Client: The target is a CdiI immunity protein domain-containing protein from Cyanobacteriota.

Target sequence: MTAFLEAFWHGEGIGDGGDLEEALQAYVEVKPDDDDWPAACAAEGAEPRIERFASFEAYLDNEDALEVIPVSAQMIVDALAQRSA

Starting minibinder: HNLKGAGLNLSEAQLIAIGRVLAVLVRRYFAEHPEVVKGMTPDEVNRLERTMIRRLLEEIEAQ

A model of the two together, with the target as the first chain:
Amino acid sequence: MTAFLEAFWHGEGIGDGGDLEEALQAYVEVKPDDDDWPAACAAEGAEPRIERFASFEAYLDNEDALEVIPVSAQMIVDALAQRSA
Amino acid sequence: HNLKGAGLNLSEAQLIAIGRVLAVLVRRYFAEHPEVVKGMTPDEVNRLERTMIRRLLEEIEAQ
Repeated sequence: MTAFLEAFWHGEGIGDGGDLEEALQAYVEVKPDDDDWPAACAAEGAEPRIERFASFEAYLDNEDALEVIPVSAQMIVDALAQRSA
Repeated sequence: HNLKGAGLNLSEAQLIAIGRVLAVLVRRYFAEHPEVVKGMTPDEVNRLERTMIRRLLEEIEAQ
């Protein structure tokens, strides 16, 4: 069973991954205008988070996520740094 | 709600890979055609996206 994680920004799904590190790349690919992640994450309504679903089918069936992981600017910065290592 | 195809023997990994591509295309479609999601909340948009992905996958598997 392959894990399915979906990243959200401003309440909408913006990308997915098979683990947390992969799902975090969605934020890196959707750059804020000024590349200031602390400000982007703090913006009203942004509320970045990653939701883990039991399966892809569970996600498509609109089942509740098994886990909701709040995303911080530091998590995104760390994901970007690891990508470039 | 299994996505088992009648016409194609796609693995779960293959369905996920195709579903990820479809998600990009659906999101792009919404961006290019905002009237489709006009007045919808983010949650409603997410659910519509998932419905469209599922229907497209079902069509692909029926081939």

Consultant: All structures and outcomes here are computed predictions, untested by experiment.

Client: The first mutant is R54K, in the binder's second helix. Arg54 forms a salt bridge with target Asp61 and a hydrogen bond to the backbone of target Leu60. Gain, loss, or wash?

Consultant: A predicted gain, so this becomes the parent, the design that further edits build on. Lys54 keeps the salt bridge and rests against Leu60, perhaps because its flexible chain suits a hydrophobic surface beside an acid. Contacts also shift elsewhere, with binder Glu12 and Leu15 meeting target Phe56, so the cause may not be local.

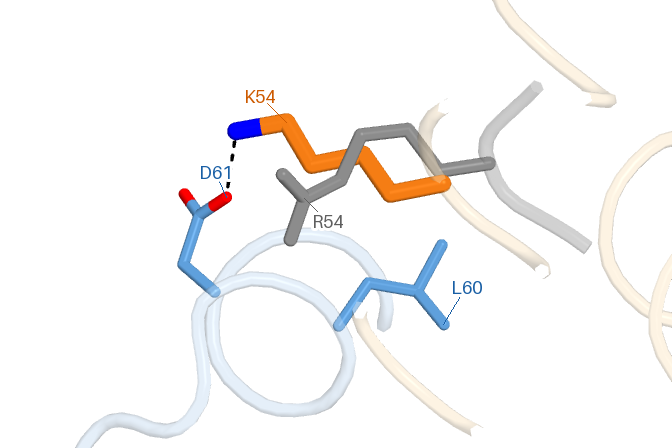
R54K with target Leu60 and Asp61, showing the old side chain in gray, the new one in orange and target residues in blue. Here and below, any dashes link polar atoms that lie close in one sampled model; the text goes by what most predictions agree on, which may be fewer bonds.

Client: In the first helix, Arg27 lies against target Glu12 and pairs with its charge. I need a binder at least as good as the parent. Does R27H clear that bar?

Consultant: Yes, it is predicted to match the parent, though it isn't carried forward. His27 only grazes Glu12, which suggests that the lost salt bridge contributes little.

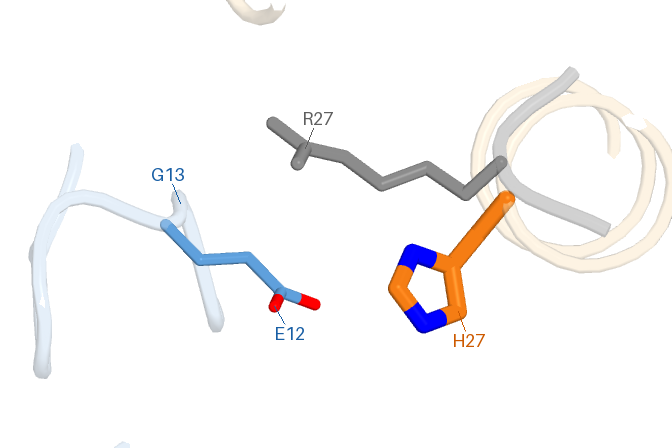
R27H with target Glu12 and Gly13.

Client: Ile16, in the first helix, sits against target Phe4 and Phe56. True or false: with I16W, the binder no longer binds as well as the parent.

Consultant: True, it is expected to bind less well. Trp16 touches target Thr2, Phe4, Asp16 and Gly17 and hydrogen-bonds to Asp16, but both it and binder Glu12 lose touch with Phe56. The bulky ring probably cannot settle where isoleucine fits.

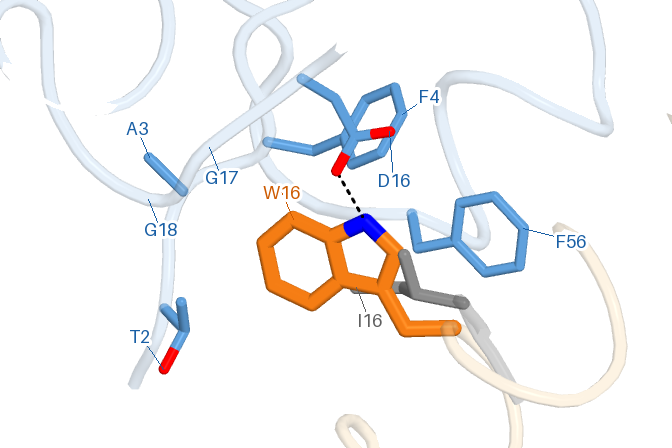
I16W with target Thr2, Phe4, Asp16, Gly17 and Phe56.

Client: A helical turn along, Arg20 forms salt bridges with target Glu6 and Asp16 and touches Gly15. Does R20L lose or gain affinity?

Consultant: It loses predicted affinity. Leu20 reaches Asp16 but cannot balance its charge, the likely problem in this acidic patch. Binder Glu12 and Leu15 also come away from target Phe56.

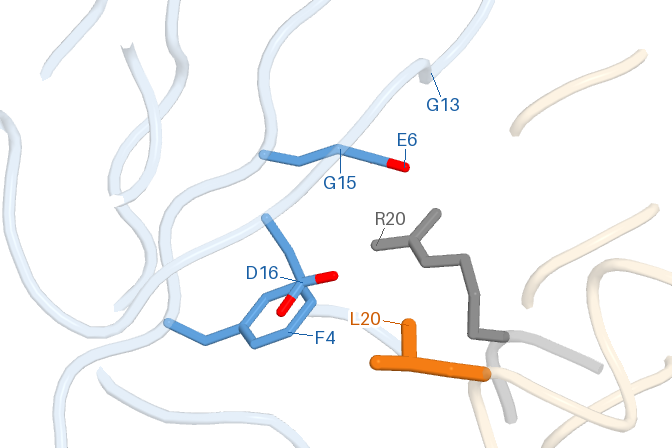
R20L with target Glu6, Gly15 and Asp16.

Client: Arg50, in the second helix, lies across target Tyr59, Leu60 and Asn62. Quick check on R50S: gain, loss, or wash?

Consultant: A large predicted loss. The mutant has no reliable placement on the target, so its contacts can't be read. Serine is presumably too short to cover the surface that arginine spans.

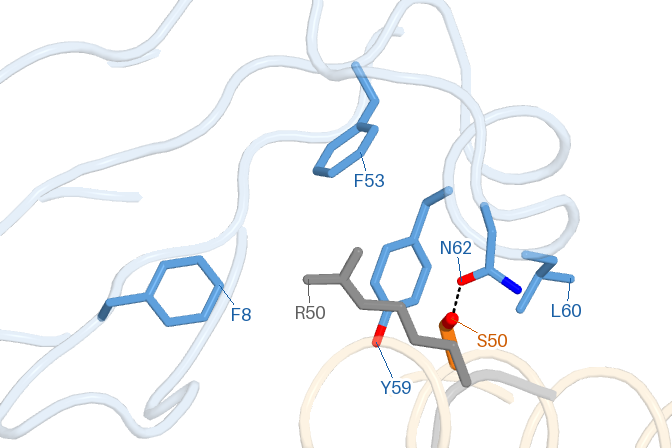
R50S with target Tyr59, Leu60 and Asn62.

Client: Pro42, early in the second helix, makes no lasting contact with the target. Is P42Q at least as good as the parent?

Consultant: Yes, it surpasses the parent in the predictions and takes its place. Gln42 reaches target Gly11 and Glu12, while binder Arg27 trades that glutamate for a hydrogen bond to the backbone of target Gly13. A longer, polar side chain plausibly extends the interface here.

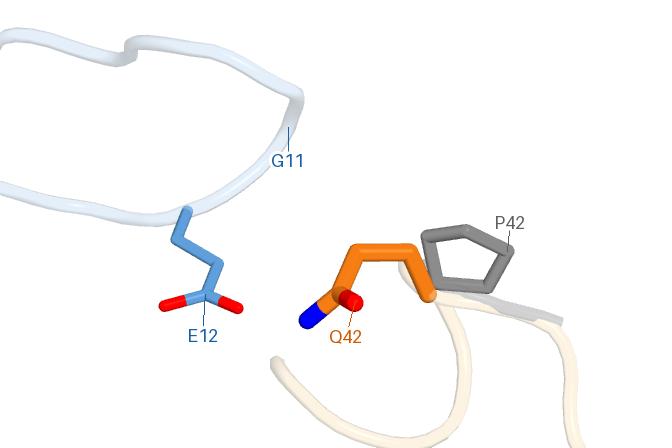
P42Q with target Gly11 and Glu12.

Client: The parent now carries R54K/P42Q. Its Leu15, in the first helix, leans on target Phe56. True or false: L15R weakens binding.

Consultant: False; modelled binding is about as good, and the parent stays. Arg15 still touches Phe56 and adds a salt bridge to target Glu57. Its hydrocarbon stem may stand in for leucine, while the charge pair may only repay the cost of shedding water.

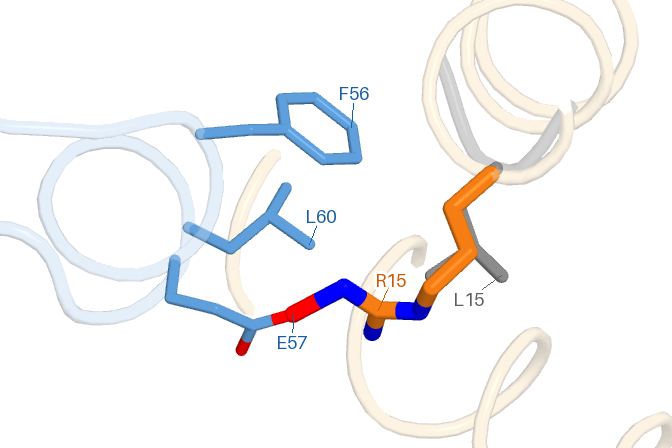
L15R with target Phe56 and Glu57.

Client: I16N puts a polar amide where binder Ile16 meets target Phe4 and Phe56. Does affinity rise or fall?

Consultant: Computed affinity falls sharply. Asn16 keeps Phe4 but loses Phe56. Asparagine is close to isoleucine in size, yet it needs hydrogen-bond partners, which these aromatic rings are unlikely to supply.

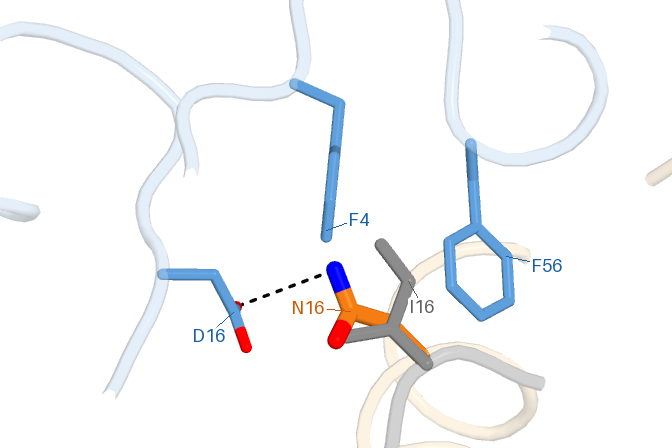
I16N with target Phe4 and Phe56.

Client: R50L puts a hydrophobic side chain where binder Arg50 covers target Tyr59, Leu60 and Asn62. Gain, loss, or wash?

Consultant: A loss, as modelled. Leu50 holds on to Tyr59 and Leu60 but misses Asn62, which also loses its hydrogen bonds with the binder's Thr51 and Arg47 backbone. Hydrophobic contact seems to do only part of arginine's job.

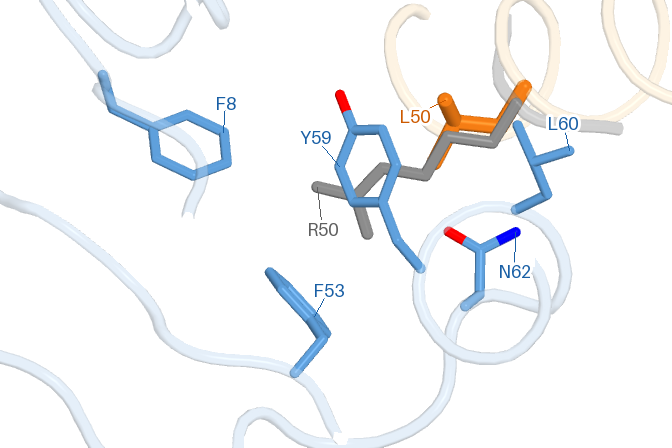
R50L with target Tyr59, Leu60 and Asn62.

Client: I16Y offers target Phe4 and Phe56 an aromatic partner in place of binder Ile16. Does that measure up to the parent?

Consultant: No, it is predicted to fall far short. Tyr16 touches both rings, but binder Leu15 and Leu57 lose Phe56, and binder Glu12 loses its hydrogen bond to the backbone of target Thr2. The larger side chain may wedge its neighbors away from the target.

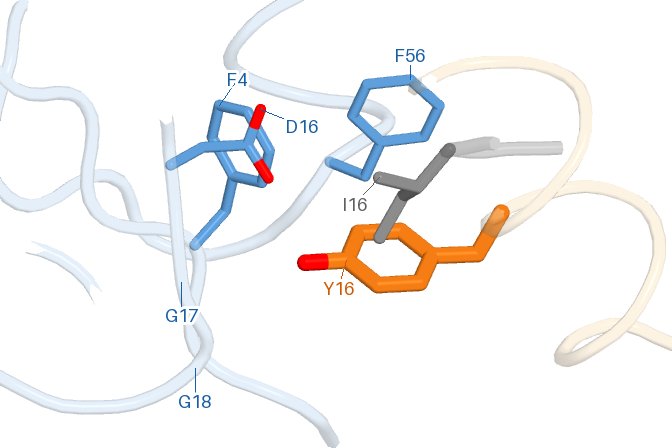
I16Y with target Phe4 and Phe56.

Client: R50T swaps the binder's arginine on target Tyr59, Leu60 and Asn62 for a small, branched, polar residue. True or false: it binds less well than the parent.

Consultant: True, much less well by prediction. Thr50 touches Tyr59 and Leu60 and even hydrogen-bonds to Asn62, but the bonds from binder Arg47 and Thr51 to Asn62 disappear. A short side chain apparently cannot support that wider network.

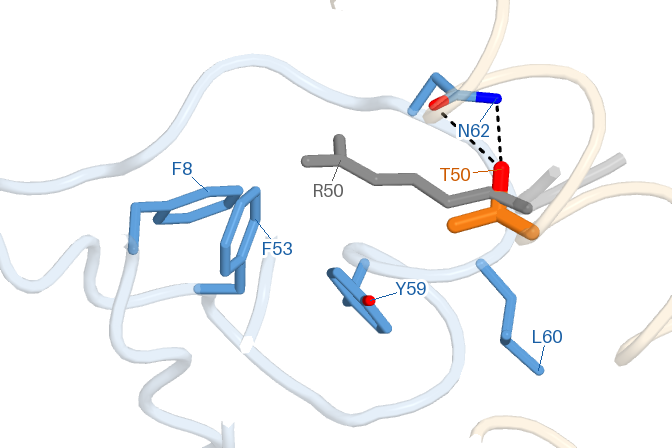
R50T with target Tyr59, Leu60 and Asn62.

Client: R50Y keeps a large side chain where Arg50 meets those same target residues. Does it lose or gain affinity?

Consultant: It loses a great deal of expected affinity. No trustworthy bound arrangement emerges, so contacts can't explain it. Size alone seems insufficient, and a rigid ring may be unable to follow arginine's path.

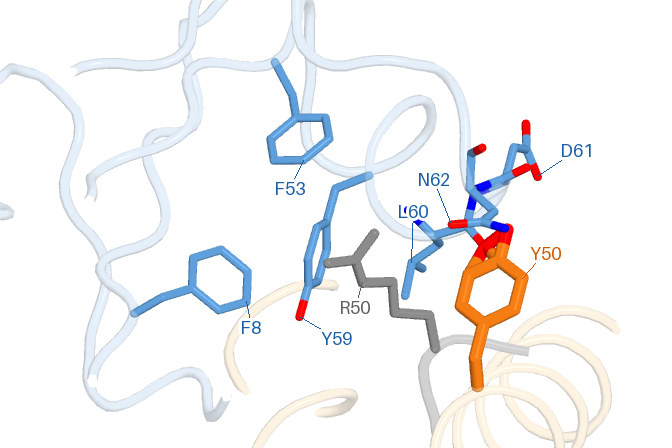
R50Y with target Tyr59, Leu60, Asp61 and Asn62.

Client: I16V trims one carbon from binder Ile16, against target Phe4 and Phe56. Quick check: gain, loss, or wash?

Consultant: A computed loss. Val16 touches both phenylalanines, so the contacts show no obvious cause. It probably fills the space less snugly, which, alongside the bulky and polar mutants, suggests a site sensitive to both shape and hydrophobicity.

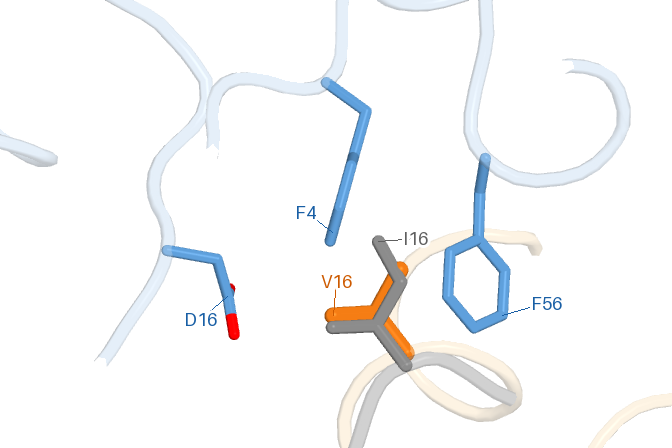
I16V with target Phe4 and Phe56.

Client: Ala23, in the binder's first helix, has no consistent target contact. I need at least the parent's performance. Does A23K clear that bar?

Consultant: Yes, it is predicted to surpass it, and becomes the new parent. Lys23 forms a salt bridge with target Glu6 and a hydrogen bond to target Tyr59, and binder Arg50 now pairs with Glu6 too. Lysine likely helps by carrying a positive charge to partners beyond alanine's reach.

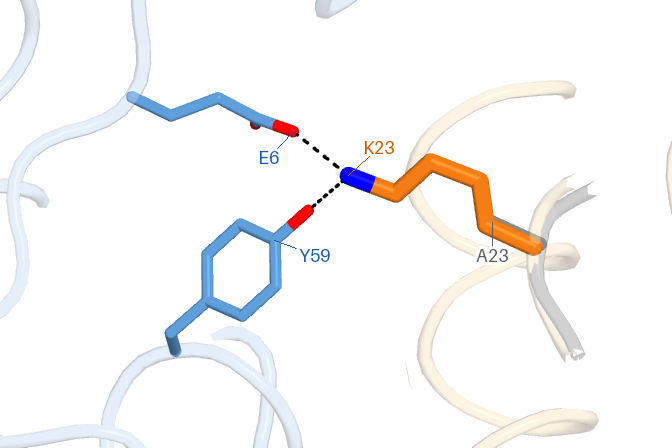
A23K with target Glu6 and Tyr59.

Client: In this R54K/P42Q/A23K parent, Arg27 hydrogen-bonds to the backbone of target Gly13. True or false: with R27L, the binder no longer binds as well.

Consultant: True, predicted binding is weaker. Leu27 finds no stable partner. Binder Lys23 switches its hydrogen bond from target Tyr59 to Gly13, and binder Arg50 loses its bridge to target Glu6. Since histidine is tolerated in an earlier parent, polarity may matter more here than charge.

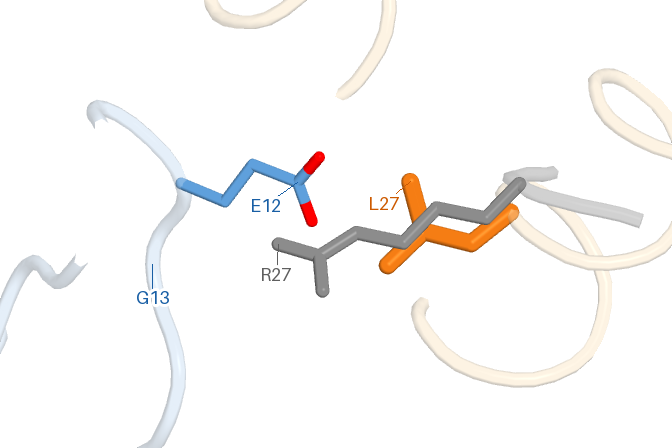
R27L with target Glu12 and Gly13.

Client: Binder Arg20 has a salt bridge to target Asp16 in this parent. Which way does R20Y move affinity?

Consultant: Down, according to the predictions. Tyr20 merely brushes target Ile14, and the bridge is gone. As with leucine, the likely cost is removing the positive charge beside Asp16.

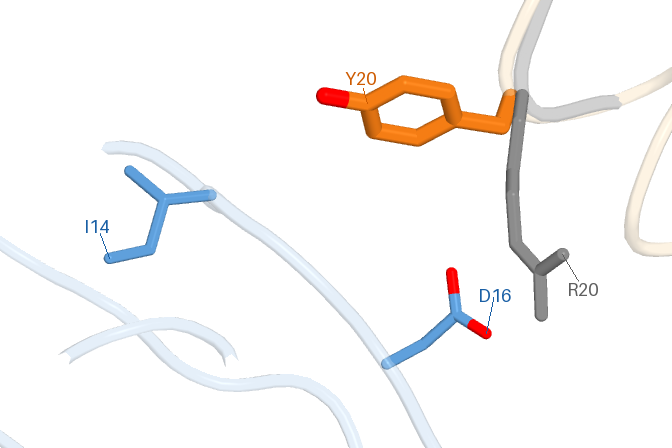
R20Y with target Ile14 and Asp16.

Client: Binder Arg50 now pairs with target Glu6 as well as covering Tyr59, Leu60 and Asn62. R50K keeps the charge. Gain, loss, or wash?

Consultant: A large modelled loss. Lys50 retains Tyr59 and Leu60 but neither Glu6 nor Asn62, and binder Arg47 and Thr51 lose their hydrogen bonds to Asn62. The site appears to need arginine's reach and flat guanidinium group, beyond charge alone.

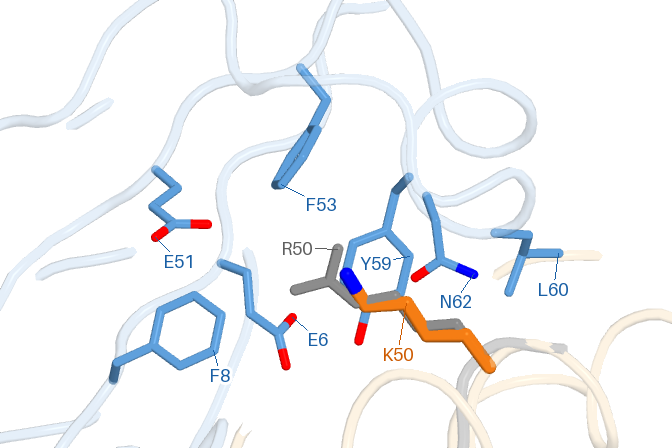
R50K with target Glu6, Tyr59, Leu60 and Asn62.

Client: Binder Leu15 still rests on target Phe56. With Lys23 now in the binder, is L15R at least as good as the parent?

Consultant: Yes, it is predicted to match it, and the parent keeps leucine. Arg15 again touches Phe56 and bridges to target Glu57. In both backgrounds, the added charge pair brings no evident benefit.

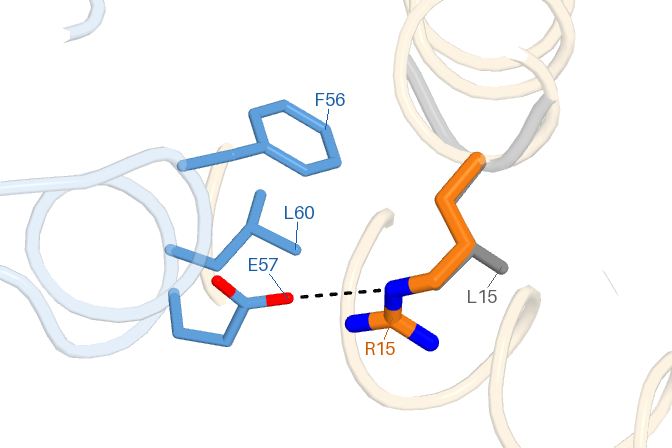
L15R with target Phe56, Glu57 and Leu60.

Client: And R50L in this parent, where Arg50 engages target Glu6, Tyr59, Leu60 and Asn62? True or false: it binds less well.

Consultant: True, and the predicted drop is large. Leu50 keeps only Tyr59 and Leu60, and the hydrogen bonds from binder Arg47 and Thr51 to Asn62 vanish again. New contacts between binder Glu12 and target Phe56 don't compensate. The penalty may be steeper in this parent because there is also a Glu6 salt bridge to lose.

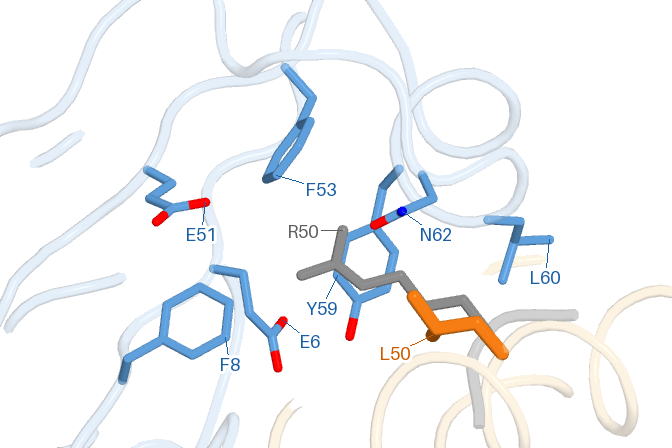
R50L with target Glu6, Tyr59, Leu60 and Asn62.

Client: Which design ranks best overall?

Consultant: The R54K/P42Q/A23K mutant, which is predicted to be far better than the starting design.

Its sequence: HNLKGAGLNLSEAQLIAIGRVLKVLVRRYFAEHPEVVKGMTQDEVNRLERTMIKRLLEEIEAQ

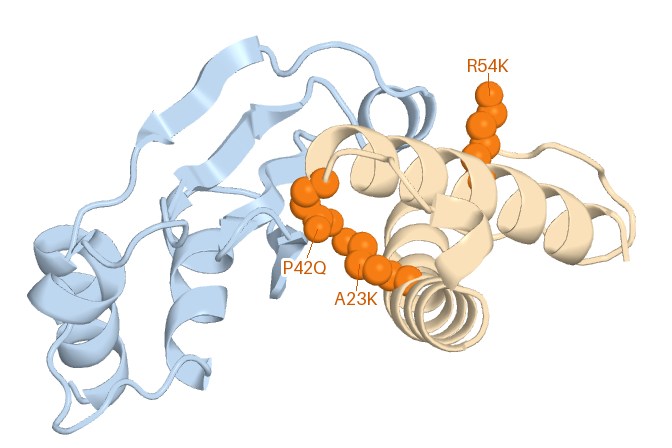
The whole final complex, with the target in pale blue, the binder in pale orange and the side chains changed by R54K/P42Q/A23K as orange spheres.

Client: What does this target want from a binder?

Consultant: The predictions favor closely fitted hydrophobic contacts flanked by positive charges. Isoleucine is preferred at binder position 16, against target Phe4 and Phe56, with binder Leu15 and Leu57 also on Phe56 and binder Ile53 on target Leu60. Arginine is preferred at position 50, where it spans target Glu6, Tyr59, Leu60 and Asn62 and seems to support the neighboring hydrogen bonds to Asn62.

Around these, they favor binder Arg20, Lys23 and Lys54 facing target Asp16, Glu6 and Asp61 respectively, glutamine at 42 beside target Gly11, and a polar residue at 27 near target Gly13. Position 15 accepts leucine or arginine.

They argue against smaller, polar or aromatic replacements at 16, uncharged ones at 20, leucine at 27, and every substitute tried at 50, even lysine. They also caution against trusting an added contact on its own, especially when the edit costs contacts elsewhere.